# Shaping a minibinder for a pyridoxamine 5'-phosphate oxidase family protein

The target is a pyridoxamine 5'-phosphate oxidase family protein from a Gammaproteobacteria bacterium.

Target sequence: MNRSRNRRIRMTRDQLLSSPRLGILITQRSSGVMAGVPMGVPVWFQWDGGVLSCFASKTSAKIKRLQSDPRASLLVTNVVGEPEGWVAFDGRFEIHDEGGIQLAEQLSPLYWNLDDPAKRAELEGWKQVPHAFVRLTMRPERIREGR

Starting binder: MTEEQKKFFESLFGVVLEVAKNPKLKEEAAKKMKERSKKFVEEGQDNKEEVKKVIYELQKKSNKVLEKVGLKFIPLFMDDDGLLKVTFPILEKK

The predicted pose of the binder on its target:
Amino acid sequence: MNRSRNRRIRMTRDQLLSSPRLGILITQRSSGVMAGVPMGVPVWFQWDGGVLSCFASKTSAKIKRLQSDPRASLLVTNVVGEPEGWVAFDGRFEIHDEGGIQLAEQLSPLYWNLDDPAKRAELEGWKQVPHAFVRLTMRPERIREGR
Amino acid sequence: MTEEQKKFFESLFGVVLEVAKNPKLKEEAAKKMKERSKKFVEEGQDNKEEVKKVIYELQKKSNKVLEKVGLKFIPLFMDDDGLLKVTFPILEKK
Repeated sequence: MNRSRNRRIRMTRDQLLSSPRLGILITQRSSGVMAGVPMGVPVWFQWDGGVLSCFASKTSAKIKRLQSDPRASLLVTNVVGEPEGWVAFDGRFEIHDEGGIQLAEQLSPLYWNLDDPAKRAELEGWKQVPHAFVRLTMRPERIREGR
Repeated sequence: MTEEQKKFFESLFGVVLEVAKNPKLKEEAAKKMKERSKKFVEEGQDNKEEVKKVIYELQKKSNKVLEKVGLKFIPLFMDDDGLLKVTFPILEKK
């Protein structure tokens, strides 16, 4: 037999999310030249106990967008060369004044190599200004999966 | 440092010196440093790590002065929709 079958042609949600991935956060734009066109940006996230969590600076544009319209989607997909799989979480984000820096500290070793002095310095700076961060949470209204 | 990096550094350090002489200015100083940094940070978007290095050097020099009046300067870097943003909080030391 000269043609092999793919040993695994898809990933389950649990397999896809078993390692850290960037999520593409999709939010609404309500003003400006591109009003009505969604904005996609990569974010760190946690999926745990049925809750999707992110953190951000209080003053970031994504927080202003979510304050104007809390509806969002977060899309996670395989990279090219992995078994195929994706998941999207649709719902509304709540913004909390507490818990943001704690999530940043929890996620940073998963997304950064903290032996890099530049990454370590950036994290240590965040920890000195913990009140500058918010926690974002969503209990999805819908979870969509492919492959 | 380049001449432009030097001018940026000196402009912000001047604000730090004002705060060292009158610590009640710390919140206005953060606003002034943000305003004065705007062009340098906007022009440095293709060289973000160099921008961060210059600002970390500013932090080192500033904190030698500010700690004498019970303050510290902590640059806060953020990626905001693909752009480097920075704020300049000046906080009381614990």

None of these binders has been made or tested, so every structure and binding effect here is a prediction.

## The binder's strands

Problem: What do E67K+F77M+P89Y, in the binder's helix 3, strand 1 and strand 2, do to the starting design?

Solution: The candidate is predicted to bind better and becomes the baseline. K67, like E67, makes no lasting contact. M77 keeps the backbone hydrogen bond to target W126, and Y89 rests on target V129 as proline did. Binder M78 newly reaches target W126 and F133. That hydrophobic packing may help, but no single swap can take the credit.

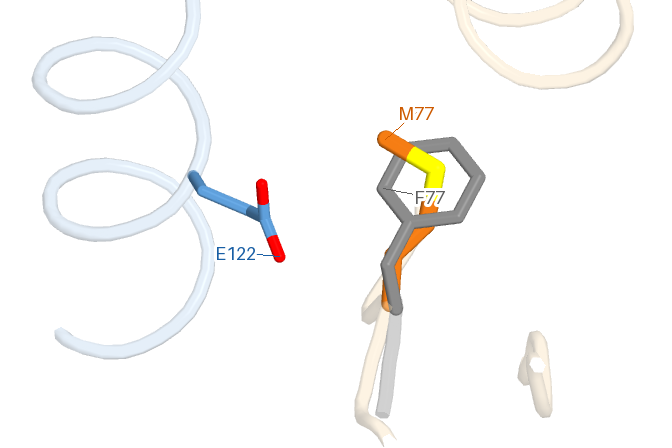
F77M near target E122, with the old side chain gray, the new one orange and target residues blue. The close-ups each come from a single predicted structure, whose polar contacts are dashed; the text counts only contacts that most of the models share.

Problem: How does D80M, in strand 1, fare?

Solution: It comes out far behind in the prediction. D80 sits against target S60 and hydrogen-bonds to the backbone of A61. Methionine's side chain cannot replace that bond and instead meets target W44, F55 and W126 in a shifted pose. Binder D81 loses its salt bridge to target R65, and binder K72 its hydrogen bond to target Q128. The aspartate seems to help position the whole binder.

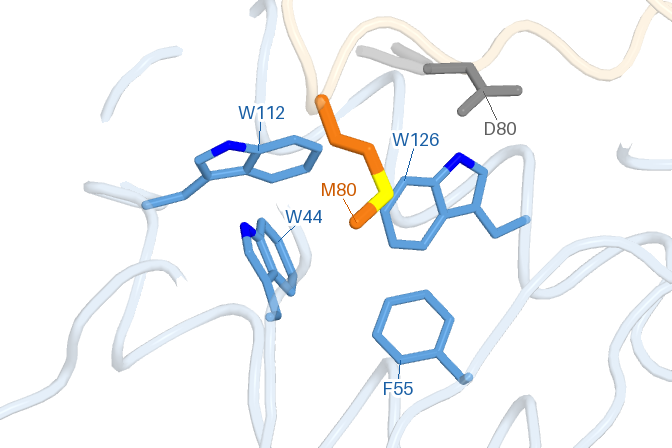
D80M with target W44, F55, W112 and W126, the old binder overlaid on the new pose.

Problem: What about D79N, one position earlier?

Solution: Predicted binding is essentially unchanged, and the baseline stays. Both side chains only graze target K62, so the negative charge probably contributes little.

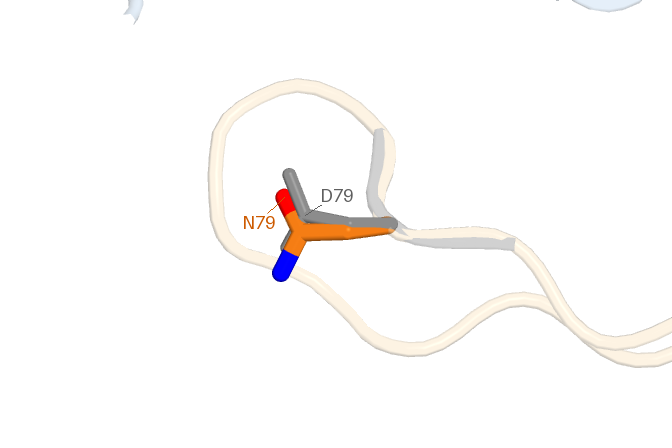
D79N, with no target residue close enough to draw.

Problem: Does I74V+D80Y+Y89A, spanning strands 1 and 2, help or hurt?

Solution: This candidate is predicted to bind far worse. It cannot be placed reliably on the target, so its contacts are unknown. Losing the hydrogen-bonding aspartate is a plausible cause, given D80M, though the other swaps may contribute.

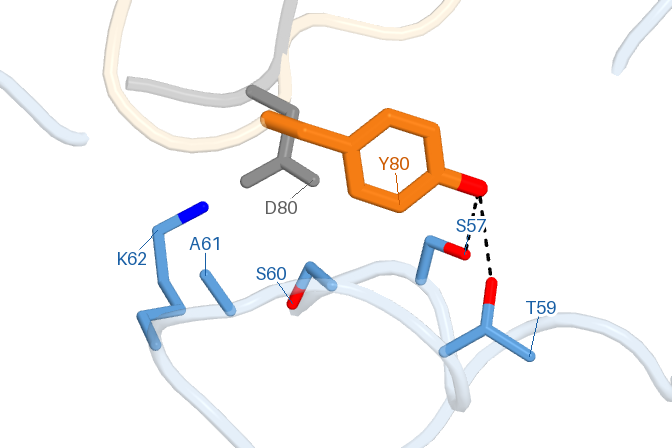
D80Y with target S57, T59, S60, A61 and K62.

## Facing the target helix around G125

Problem: What happens with I74V alone?

Solution: It comes out ahead in the prediction and joins the baseline, so it is unlikely to explain the previous result. Valine lies against target G125 and Q128, as isoleucine did. Binder Y56 gains contact with target P117 and A118, while binder M78 leaves target W126. The shorter side chain, still hydrophobic and well suited to a strand, may let the binder settle more comfortably against this helix.

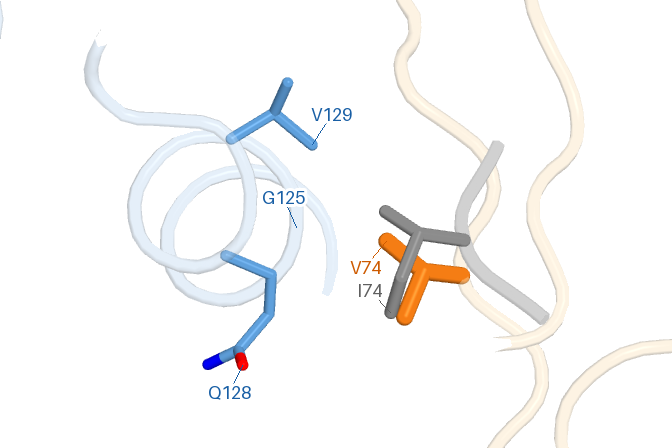
I74V with target G125, Q128 and V129.

Problem: Where does K52Y+V74S, in helix 3 and strand 1, land?

Solution: The pair is predicted to bind worse and is dropped. Binder K52 forms a salt bridge with target E122, despite the positive target K119 nearby, whereas tyrosine merely brushes E122. Small, polar S74 gives up valine's packing and only skims target Q128 and V129. Either loss could matter, and binder M78 returning to target W126 evidently does not compensate.

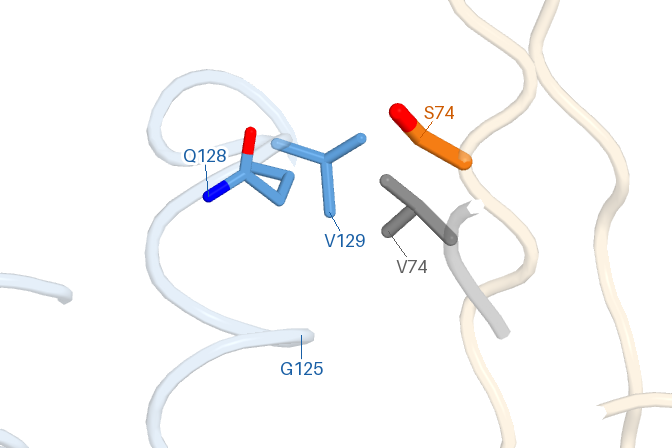
V74S with target G125, Q128 and V129.

Problem: And Y56F+D79E, also in helix 3 and strand 1?

Solution: The prediction puts this candidate ahead, and both swaps carry forward. Without its hydroxyl, the ring at 56 moves from target P117, A118 and A121 to A121 and E122. E79 still only grazes target K62. Elsewhere, binder M78 regains target W126, D80 nestles against target A61, and D81 reaches target M39. A snugger overall fit may explain the gain, though the swaps are not tried separately.

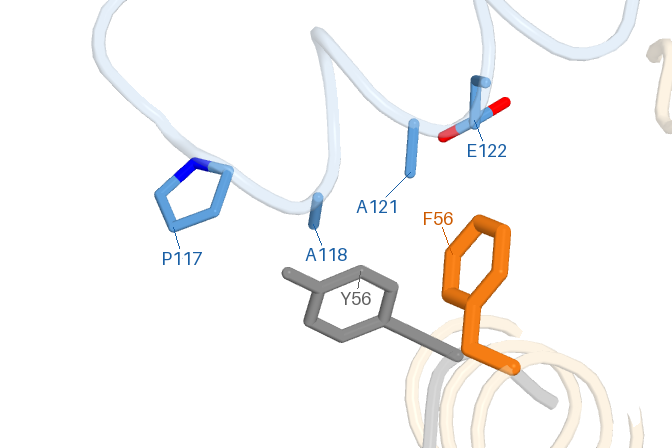
Y56F with target P117, A118, A121 and E122.

## Strand 1 and the outlying positions

Problem: How does the binder respond to D80I?

Solution: It is predicted to bind far worse, and no dependable bound arrangement emerges. Isoleucine is branched and nonpolar, with no side-chain oxygen to accept a hydrogen bond from the backbone of target A61. Together with D80M, this suggests that hydrophobic bulk cannot stand in for that polar contact.

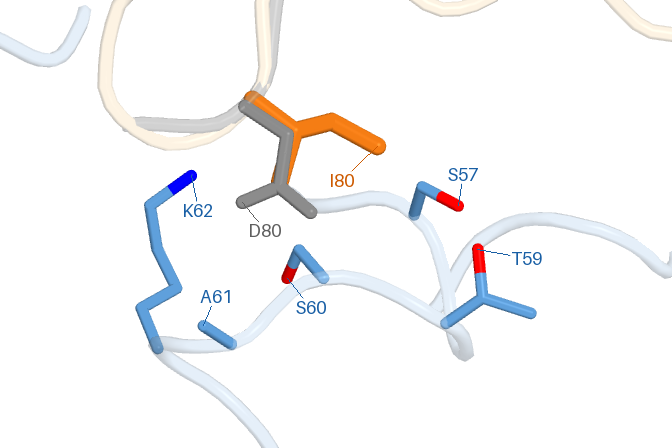
D80I with target S57, T59, S60, A61 and K62.

Problem: What comes of L76A+L91M, one swap in each of strands 1 and 2?

Solution: The candidate falls far behind in the prediction. L76 lies against the aromatic rings of target W126 and F133, while alanine reaches neither and only brushes G125 and V129. Position 91 stays at the fringe of target Q128 and V129 with either side chain. The lost leucine packing is the likelier cause.

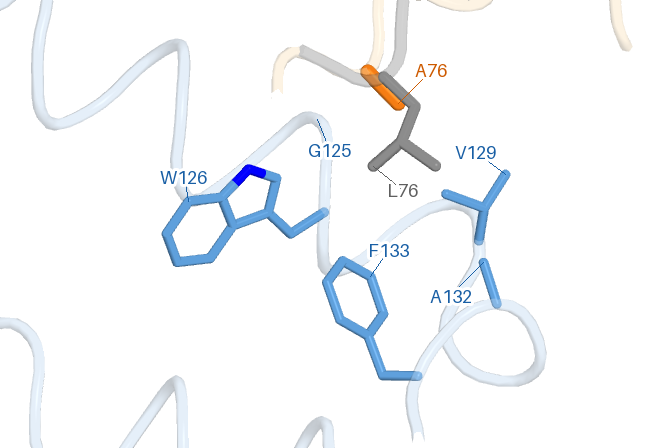
L76A with target G125, W126, V129, A132 and F133.

Problem: How does L76G+D80F, both in strand 1, compare with the baseline?

Solution: It is predicted to bind far worse, and its position on the target is uncertain. Glycine has no side chain to offer target W126 and F133, and it can loosen a strand. Phenylalanine cannot mimic the aspartate's bond to target A61. Either swap could account for the result.

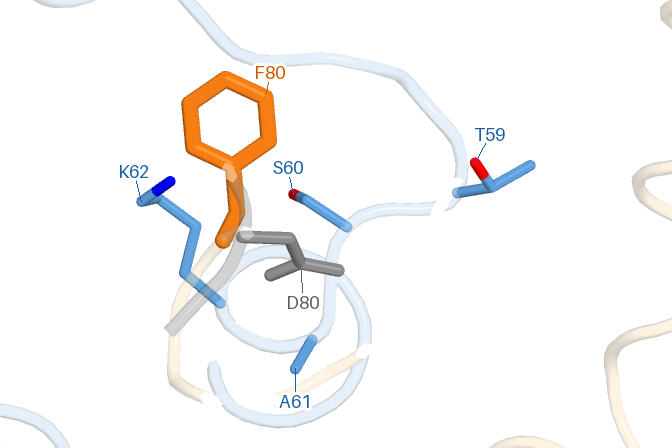
D80F with target T59, S60, A61 and K62.

Problem: Does E3D, in helix 1, matter?

Solution: It comes out level in the prediction and is not kept. Neither residue holds a contact with the target, and the charge is preserved, so the interface has little reason to respond.

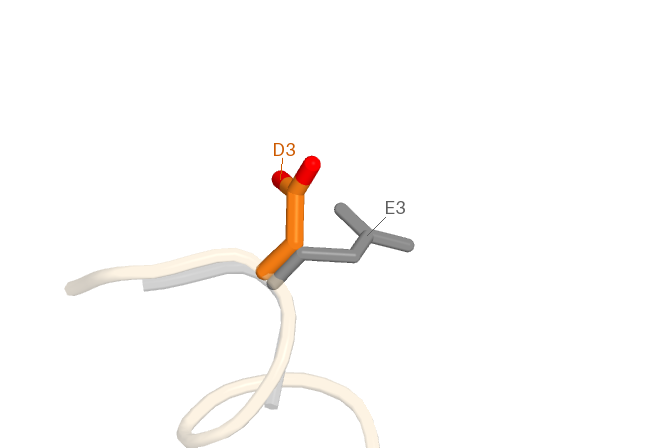
E3D, with no target residue near enough to show.

## The loop at 81 and its neighbors

Problem: What is the effect of L76A+D81N, in strand 1 and the loop after it?

Solution: This pair comes out far behind in the prediction. A76 again falls short of target W126 and F133. Neutral N81 loses the aspartate's salt bridge to target R65 and only skims M39, V41, A61 and R65. Since L76A also appears in an earlier large drop, the cost of D81N itself is unclear.

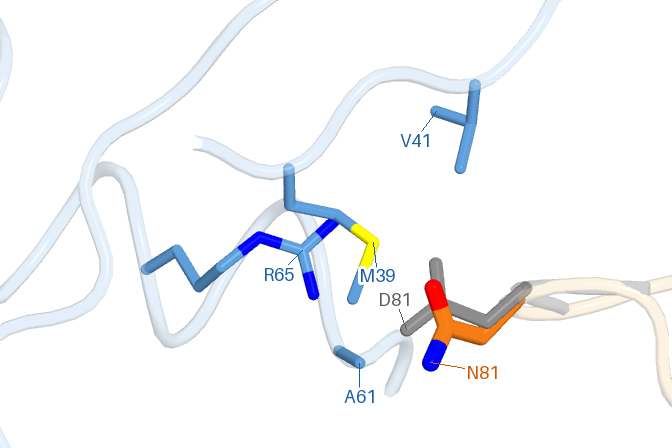
D81N with target M39, V41, A61 and R65.

Problem: How about F56R+D81E+K93I, in helix 3 and the loops?

Solution: The candidate is predicted to bind far worse. R56 meets target A118 in place of the ring's partners, A121 and E122. E81 keeps the salt bridge to target R65 but leans on A61 instead of M39. Position 93 stays off the target. Losing the ring or lengthening the acid may spoil the fit, and the two cannot be separated here.

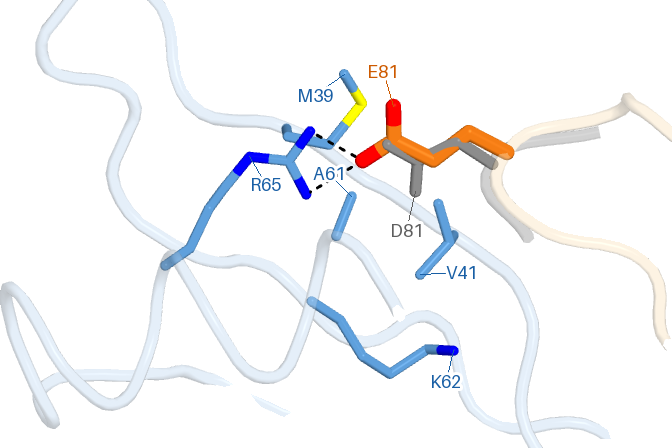
D81E with target M39, V41, A61, K62 and R65.

Problem: Where does M77A+D81E+K85Q, across the strands and their connecting loop, come out?

Solution: Far behind, in the prediction. A77 loses the backbone hydrogen bond to target W126. Side chains do not make that bond, so the strand has probably moved. E81 still pairs with target R65 and touches M39, V41 and A61, while position 85 remains out of contact. Binder K52 and F56 both lose packing against target E122. Keeping the R65 salt bridge is apparently not enough.

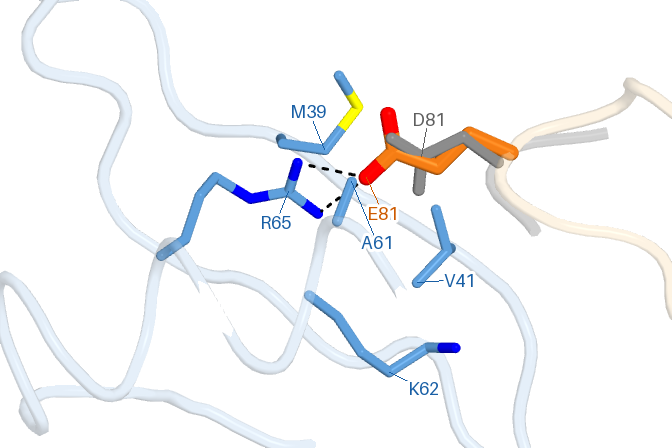
D81E beside target M39, V41, A61, K62 and R65.

Problem: What does V74F+D80N do in strand 1?

Solution: It is predicted to bind far worse. N80 preserves the contacts with target S60 and A61, including the hydrogen bond. F74 keeps target G125 but trades Q128 for V129, and binder K52 loses its salt bridge to target E122. The bulky ring may push the binder off the helix, or position 80 may need its charge.

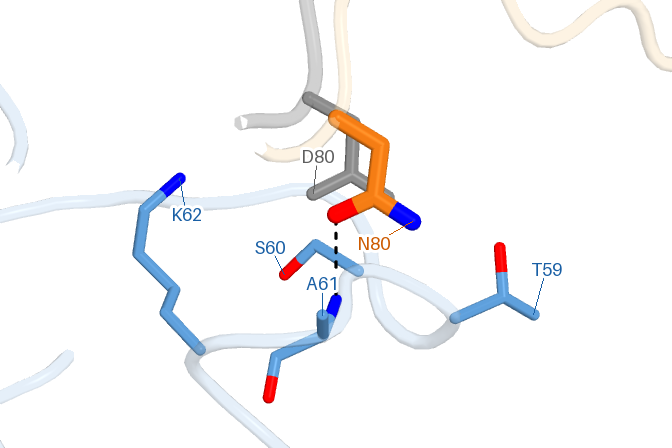
D80N with target T59, S60, A61 and K62.

## The whole interface

The best design carries Y56F+E67K+I74V+F77M+D79E+P89Y. It is predicted to bind far better than the start, with a confidently modelled interface.

Final binder: MTEEQKKFFESLFGVVLEVAKNPKLKEEAAKKMKERSKKFVEEGQDNKEEVKKVIFELQKKSNKVLKKVGLKFVPLMMEDDGLLKVTFYILEKK

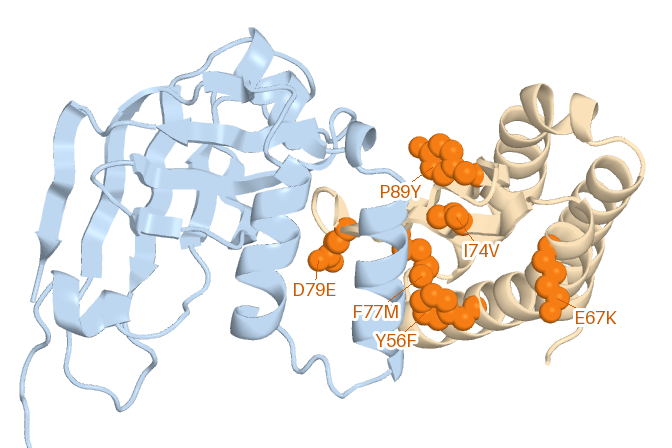
The final complex, with the target pale blue, the binder pale orange and side chains that differ from the start as orange spheres.

The predictions favor an interface built on the binder's strand 1. Leucine at 76 and methionine at 78 supply hydrophobic packing against target W126 and F133, with the backbone at 77 bonded to W126. Position 74 does best with a compact valine against target G125 and Q128. Aspartate is favored at 80, for the backbone of target A61, and at 81, for the positive R65.

Around that core, the favored binder pairs K52 with target E122, lays F56 over target A121 and E122, bonds K72 to target Q128, and rests Y89 on target V129. Binder positions 3 and 79 tolerate conservative swaps.

The clearest thing to avoid is a hydrophobic side chain at 80. The predictions also disfavor shrinking 76 or 77, serine or phenylalanine at 74, tyrosine at 52, arginine at 56, and replacing either aspartate with a close relative, although those swaps appear only in combination with others.